Interviewer: The target is a Rieske domain-containing protein from Bacteria, and the binder is a nanobody.
Target sequence: MFVAVFPIEDLPPGRSAVVEVGGEEIALFNVKGEIFAIENACPHAGAALGRGDLCEESGTVACPWHGWSIDVRSGACRSDVARVRTFPVRIEGGEILVGLAGEG
Starting nanobody sequence: DVQLVESGGGLVQAGGSLRVSCAASGRTSIIYAVGWFRQAPGKEREFVAAISWQGGRTYYADSVKGRFTISRDSAKNTVYLQMNSLKPEDTAVYYCAAIDVFTAGYKDDESSYAYWGQGTQVTVSS
Every structure and every verdict on binding here is computed from modelled complexes, not measured in a laboratory. Numbering simply runs along each chain, not by an antibody scheme. The first step is in the nanobody's CDR3: Val101 to Trp. If this variant were made, would it lose grip on the target?

Designer: Yes, its grip is predicted to loosen by a wide margin, so the starting design remains the incumbent. Val101 nestles against the target's Phe6, Ala17 and Val18, and its backbone hydrogen-bonds with the backbone of Val18. With Trp the model finds no placement it trusts, so there are no new contacts to read. My inference is that the large ring system is too bulky for a space that Val fills.

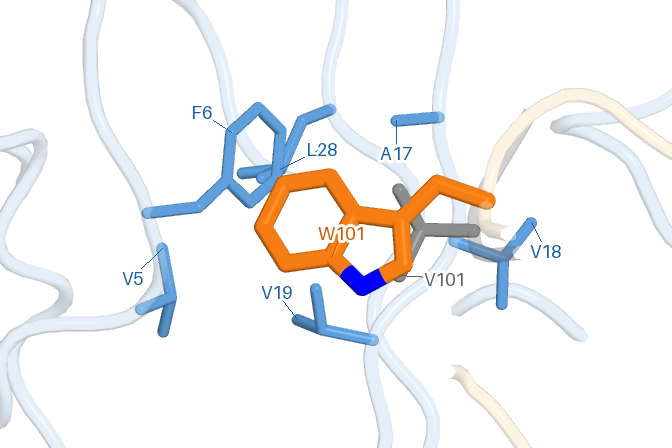
Val101 to Trp, with the variant laid onto the earlier design's pose: old side chain gray, new one orange, and target residues Phe6, Ala17 and Val18 among those in blue. Here and below, any dashes link polar atoms that lie close in one sampled model; only those that persist from model to model count as bonds in the text.

Interviewer: The next step pairs two CDR3 mutations, Phe102 to Asn and Thr103 to Glu. Is this variant worse at binding the target than the incumbent?

Designer: Yes, it is predicted to be much worse, and the incumbent stays. Phe102 lies against the target's Asp10, Arg15 and Ala17, while Thr103 only grazes Arg51. The double variant has no reliable modelled pose. Asn is smaller than Phe and has no aromatic ring, so lost contact at 102 is a plausible cause, but the two mutations can't be separated here.

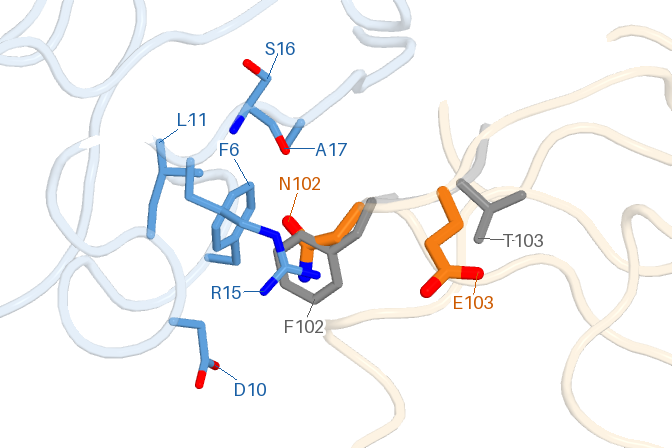
Phe102 to Asn and Thr103 to Glu, with the variant laid onto the earlier design's pose, near target residues Asp10, Arg15 and Ala17.

Interviewer: Now CDR2, with Gln54 to Val. Compared with the incumbent, has this version improved binding to the target?

Designer: No, predicted binding is on a par, and the incumbent is kept. Gln54 rests on the target's Val21, and Val54 does the same. Val gives up a polar end for a compact greasy one, and since the neighbour is itself a valine, the swap probably costs nothing and gains nothing.

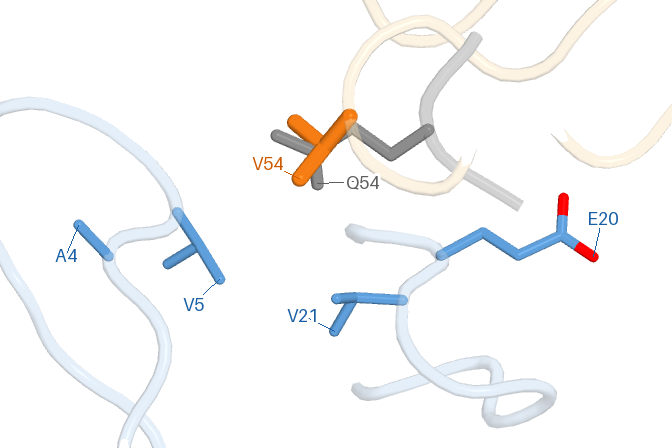
Gln54 to Val, near target residues Val5, Glu20 and Val21.

Interviewer: Back to CDR3 for a single mutation, Phe102 to Tyr. If it were made, would the nanobody lose grip on the target?

Designer: No, its grip is predicted to tighten, and this variant becomes the incumbent. Tyr102 still lies against the target's Arg15 and Ala17, as Phe did. What is new is a hydrogen bond from its side chain to the backbone of Asp10. The likely reason for the gain is that Tyr keeps the aromatic ring and adds a hydroxyl that finds a polar partner.

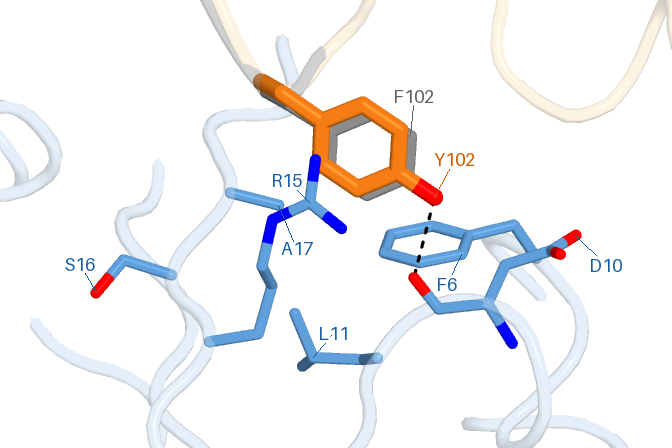
Phe102 to Tyr, near target residues Asp10, Arg15 and Ala17.

Interviewer: In CDR1, the step is Ser29 to Leu. Is this variant worse at binding than the incumbent?

Designer: Yes, much worse by prediction, so the incumbent holds. Both Ser29 and Leu29 touch the target's Pro7, so the direct contact survives. The losses are among the neighbours: Ile30 leaves Asp10, Tyr32 leaves Val19, and Gln54 drops its hydrogen bond to the backbone of Val5. Perhaps the larger Leu shifts the nanobody slightly, though the contacts don't prove it.

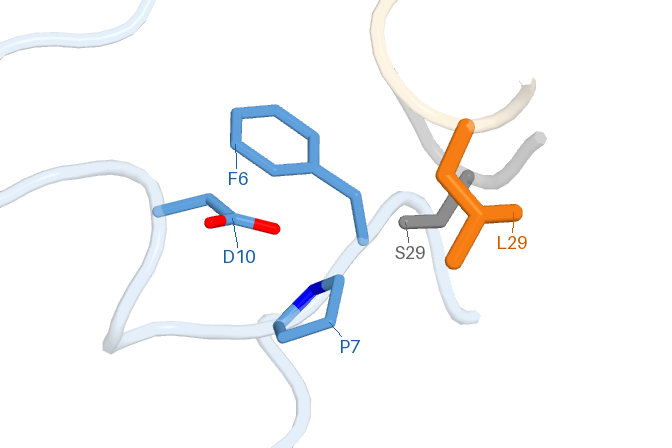
Ser29 to Leu, near target residues Phe6, Pro7 and Asp10.

Interviewer: Ala104 to Asp, in CDR3, puts an acid where there was a small neutral residue. Does it improve binding over the incumbent?

Designer: No, binding is predicted to decline, and the incumbent stays. Ala104 sits against the target's Val18. Asp104 turns to Arg51 instead and forms a salt bridge with it. On paper that is a good charge pairing, so the contacts don't fully explain the result. One inference is that the bridge doesn't repay the lost contact with Val18.

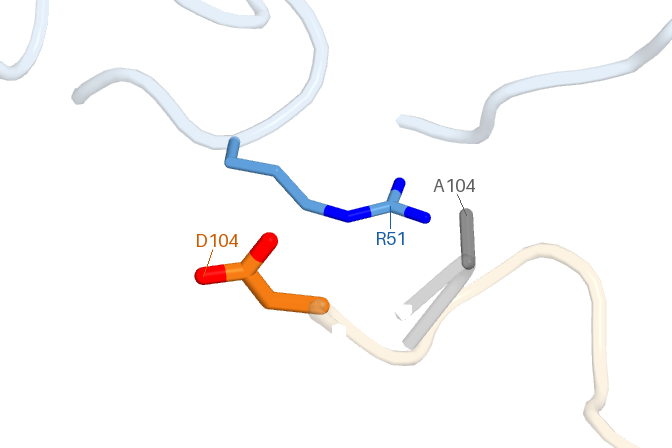
Ala104 to Asp, with the old binder laid onto the new pose, near target residue Arg51.

Interviewer: Next, Tyr32 to Arg in CDR1. Would this variant lose grip on the target?

Designer: Yes, its grip is expected to loosen greatly, and the incumbent is unchanged. Tyr32 lies over the target's Val18 and Val19 and hydrogen-bonds to Glu25. Arg32 has no dependable modelled pose. An opposite charge near Glu25 might sound attractive, but Arg lacks the aromatic ring, and its charge is probably a poor match for two valines.

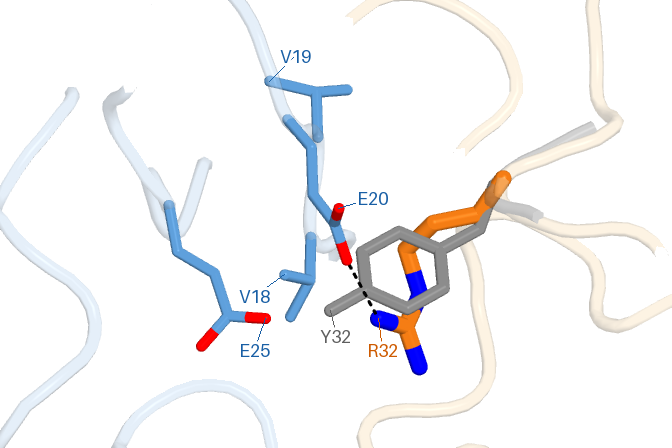
Tyr32 to Arg, near target residues Val18, Val19 and Glu25.

Interviewer: Tyr106 to Leu is in CDR3. Is it worse than the incumbent at binding the target?

Designer: Yes, it is predicted to be worse, so the incumbent remains. Tyr106 has only a glancing contact with the target's Trp65, and Leu106 has no lasting one. The rest of the interface changes more. Tyr32 loses Val19, Gln54 loses its hydrogen bond to the backbone of Val5, and Gly55 loses its backbone hydrogen bond with Glu20. Lys107 also ends up near Arg51, where two positive charges should repel.

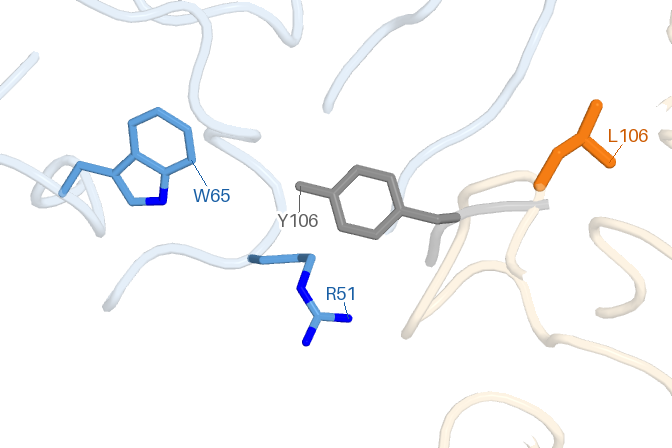
Tyr106 to Leu, near target residues Arg51 and Trp65.

Interviewer: This step joins Gln54 to Ile in CDR2 with Tyr106 to Glu in CDR3. Has binding improved over the incumbent?

Designer: Yes, predicted binding has improved, and the pair is carried forward as the new incumbent. Gln54 was touching the target's Val5 and hydrogen-bonding to its backbone. Ile54 gives up that bond but reaches Val5, Val19 and Val21. Glu106 makes no steady contact. A greasy side chain among three valines is a sensible source of the gain, but the mutations came together, so neither can claim it.

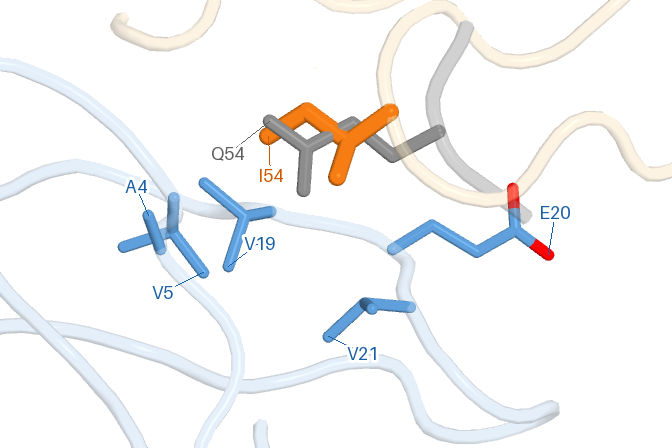
Gln54 to Ile, near target residues Val5, Val19 and Val21.

Interviewer: Ser52 to Asp, also in CDR2. Would it lose grip on the target?

Designer: Yes, a large loss of grip is predicted, and the incumbent stays. Ser52 sits against the target's Glu20. Asp52 stays there too, but now two negative charges face each other, and their repulsion is the likely problem. Nearby, Tyr59 loses its hydrogen bond to Glu20 and Ile54 loses Val19.

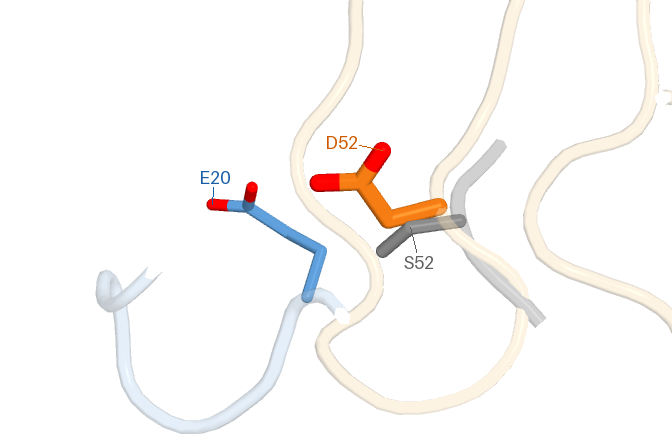
Ser52 to Asp, near target residue Glu20.

Interviewer: Two CDR3 mutations together now, Tyr102 to Trp and Lys107 to Asn. Is the result worse than the incumbent?

Designer: Yes, far worse in the predictions, so the incumbent is kept. Tyr102 hydrogen-bonds to the backbone of the target's Asp10 and lies on Arg15 and Ala17, while Lys107 forms a salt bridge with Glu20. The variant has no pose worth trusting. Asn has no charge to offer Glu20, which may contribute, but the blame can't be divided.

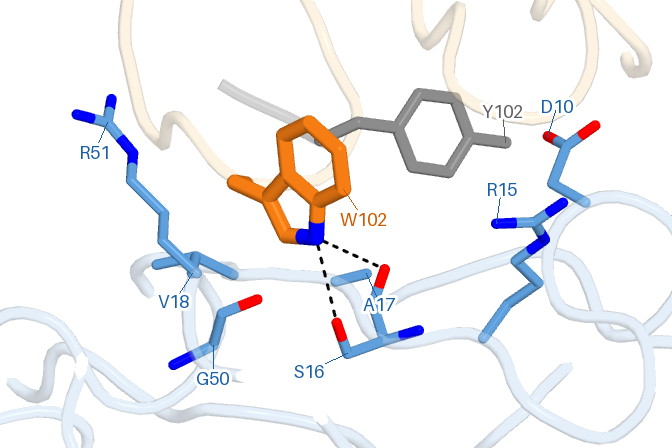
Tyr102 to Trp, near target residues Asp10, Arg15 and Ala17.

Interviewer: Ser29 comes up again in CDR1, this time going to Ile. Does that improve binding over the incumbent?

Designer: No, binding is predicted to decline sharply, and the incumbent stands. In this incumbent Ser29 touches the target's Pro7 and hydrogen-bonds to Asp10. Ile29 keeps Pro7 but, having no polar group, cannot make that bond. Ile30 and Tyr102 gain contact with Phe6, yet Ile30 leaves Asp10, Ile54 leaves Val19, and Arg57 loses its salt bridge with Glu20.

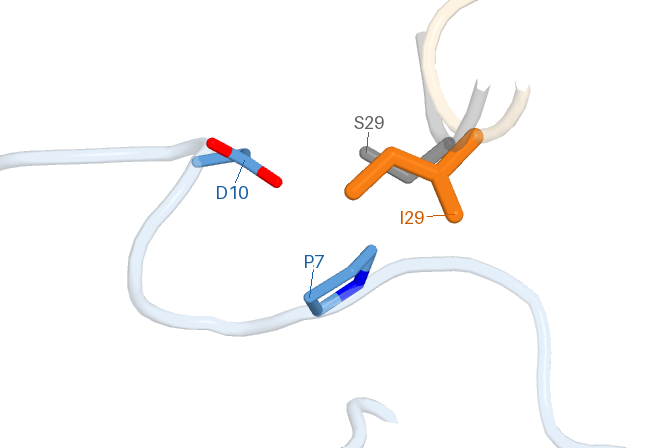
Ser29 to Ile, near target residues Pro7 and Asp10.

Interviewer: A CDR1 pair follows, Arg27 to Tyr with Tyr32 to Leu. Would this variant lose grip?

Designer: Yes, its grip is predicted to loosen badly, so the incumbent remains. Arg27 has a salt bridge with the target's Asp10, which Tyr27 replaces with a hydrogen bond and surface contact. Leu32 still covers Val18, Val19 and Glu20 but loses the hydrogen bond to Glu25. Lys107 gains a salt bridge with Glu25, which evidently doesn't compensate. Losing a full charge pair and a hydrogen bond together may explain the drop, though this step can't weigh them separately.

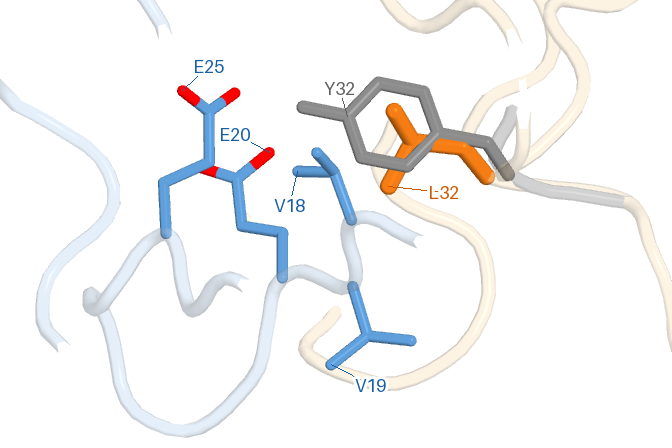
Tyr32 to Leu, near target residues Val18, Val19 and Glu25.

Interviewer: Arg57 to Glu reverses a charge in CDR2. Is it worse than the incumbent?

Designer: No, it is predicted to be equivalent, and the incumbent is retained. Arg57 forms a salt bridge with the target's Glu20. Glu57 can't, and instead its side chain hydrogen-bonds to the backbone of Gly23. That new bond may offset the lost one, so the positive charge at 57 looks replaceable.

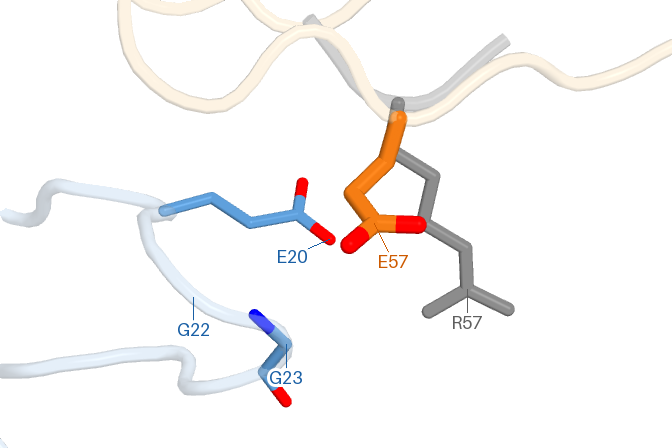
Arg57 to Glu, near target residues Glu20 and Gly23.

Interviewer: Another CDR3 pair, Tyr102 to Asn and Lys107 to Phe. Compared with the incumbent, is binding improved?

Designer: No, a steep decline is predicted, and the incumbent holds. The starting contacts are those of Tyr102 with the target's Asp10, Arg15 and Ala17, and the salt bridge from Lys107 to Glu20. No trustworthy pose emerges for the variant. It removes both an aromatic ring and a positive charge, and either loss could matter.

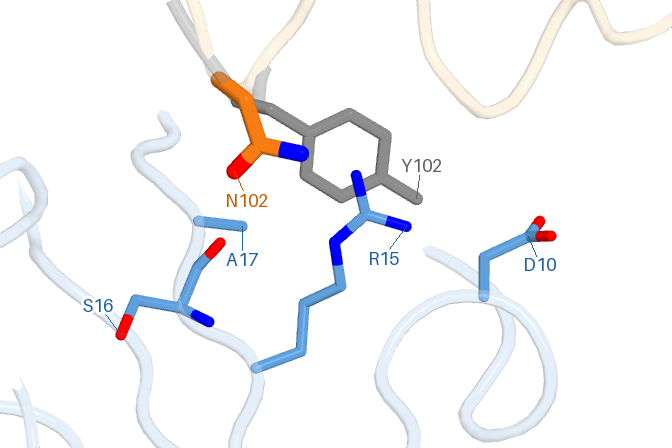
Tyr102 to Asn, with the variant laid onto the earlier design's pose, near target residues Asp10, Arg15 and Ala17.

Interviewer: Tyr32 to Ser shrinks the CDR1 residue. Would the nanobody lose grip?

Designer: Yes, a large loss is predicted, and the incumbent stays. Tyr32 covers the target's Val18, Val19 and Glu20 and hydrogen-bonds to Glu25. Ser32 just brushes Val18. It is probably too small to fill the space, hydroxyl or not. Gly55 also loses its backbone hydrogen bond with Glu20, and Tyr102 its contact with Ala17.

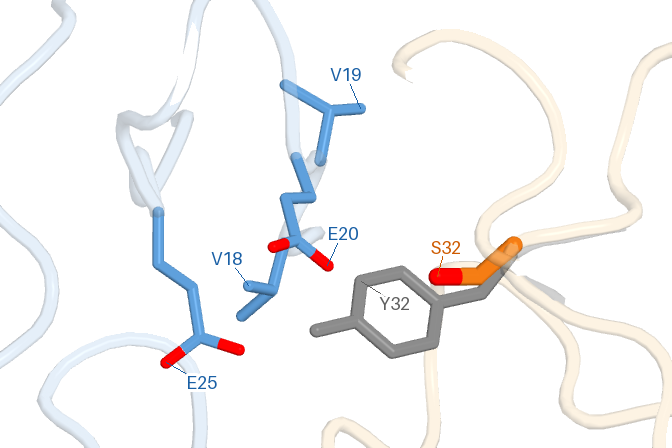
Tyr32 to Ser, near target residues Val18, Val19, Glu20 and Glu25.

Interviewer: And Tyr32 to Leu by itself, is that worse than the incumbent?

Designer: Yes, it is predicted to be worse, though not as drastically as the pair with Arg27 to Tyr, and the incumbent stays. Leu32 still covers the target's Val18, Val19 and Glu20, so bulk is largely preserved. The hydrogen bond to Glu25 is gone, which is the likeliest cost. Ile30 also leaves Asp10, and Ile54 leaves Val19.

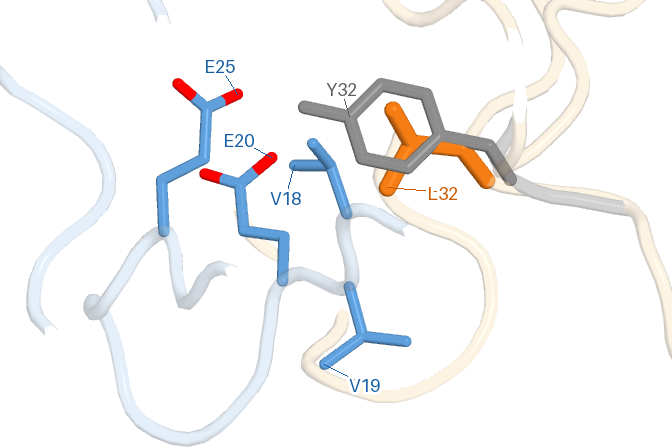
Tyr32 to Leu as a single mutation, near target residues Val18, Val19, Glu20 and Glu25.

Interviewer: Val101 returns in CDR3, now going to Ile. Has binding improved over the incumbent?

Designer: Yes, predicted binding has improved, and this variant becomes the incumbent. In the previous one, Val101 touches the target's Ala17 and shares a backbone hydrogen bond with Val18. Ile101 keeps both and adds Phe6. The slightly longer greasy side chain probably fills the space better, without the bulk of Trp.

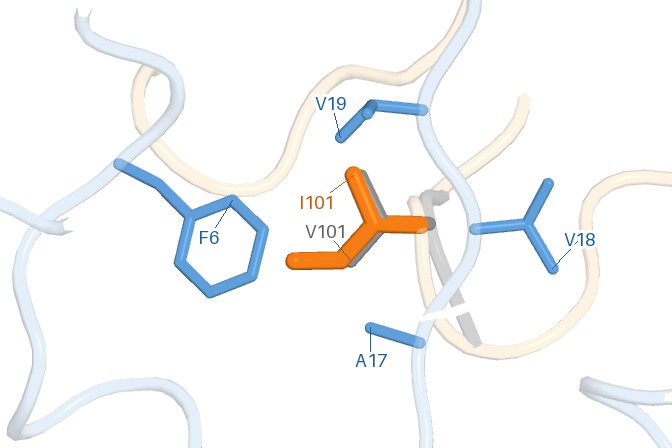
Val101 to Ile, near target residues Phe6, Ala17 and Val18.

Interviewer: One more pair, Gly55 to Ile in CDR2 and Tyr102 to Phe in CDR3. Would it lose grip on the target?

Designer: Yes, its grip is predicted to loosen greatly, and the incumbent stays. Gly55 loses its backbone hydrogen bond with the target's Glu20, although Ile55 touches Glu20 and Val21. Phe102 keeps Arg15 and Ala17 but, without a hydroxyl, loses the bond to the backbone of Asp10. Both losses are plausible causes, and their shares are unknown.

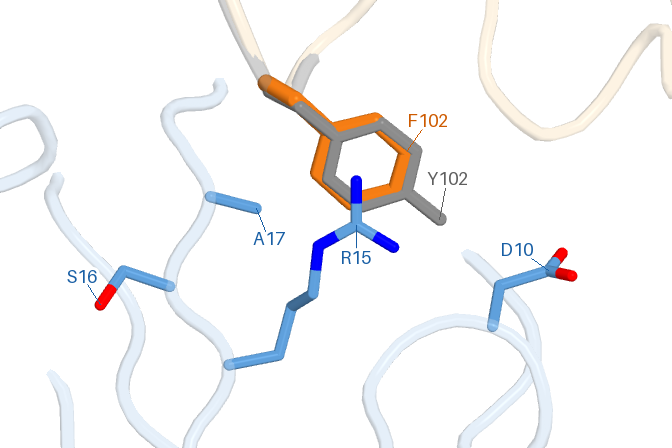
Tyr102 to Phe, near target residues Asp10, Arg15 and Ala17.

Interviewer: Which design is the overall best?

Designer: The one carrying Phe102 to Tyr, Gln54 to Ile, Tyr106 to Glu and Val101 to Ile. It is predicted to bind far better than the starting design, though whether it really binds is unknown.
Final nanobody sequence: DVQLVESGGGLVQAGGSLRVSCAASGRTSIIYAVGWFRQAPGKEREFVAAISWIGGRTYYADSVKGRFTISRDSAKNTVYLQMNSLKPEDTAVYYCAAIDIYTAGEKDDESSYAYWGQGTQVTVSS

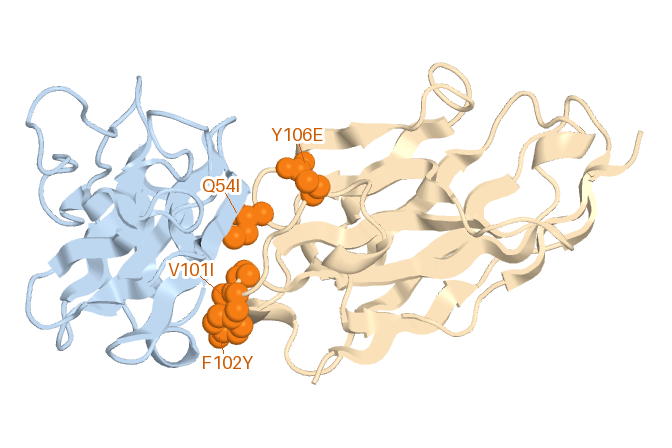
The whole final complex, with the target in pale blue, the nanobody in pale orange, and the side chains that differ from the start as orange spheres.

Interviewer: So what does this target want from a binder?

Designer: The predictions favor greasy side chains of the right size against its valine-rich strands, with polar groups placed at the edges. At 101, a medium aliphatic residue suits Phe6 and Ala17: Ile does better than Val, and Trp does far worse. At 54, Ile reaches Val5, Val19 and Val21, but its benefit was only seen alongside Tyr106 to Glu, and Val merely matched Gln.

Position 32 wants Tyr, which combines cover over Val18 and Val19 with a hydrogen bond to Glu25. Leu, Ser and Arg all fall short. Position 102 also favors Tyr, for its ring and its bond to the backbone of Asp10. The step from Phe shows this cleanly, while the later replacements all came with a second mutation.

Near the acidic Glu20, avoid adding a negative charge at 52. That isn't a blanket rule, since Glu at 57 is tolerated. Lys107 and Arg27 make sensible charge pairs with Glu20 and Asp10, but neither was tested alone. Keep 29 small and polar, as both Leu and Ile are costly there, and keep 104 small, since Asp loses out despite gaining a salt bridge. Gly55 is probably best left alone, with the doubt that it was changed only in a pair. The broader lesson is to check what the neighbours lose as well as what a new side chain gains.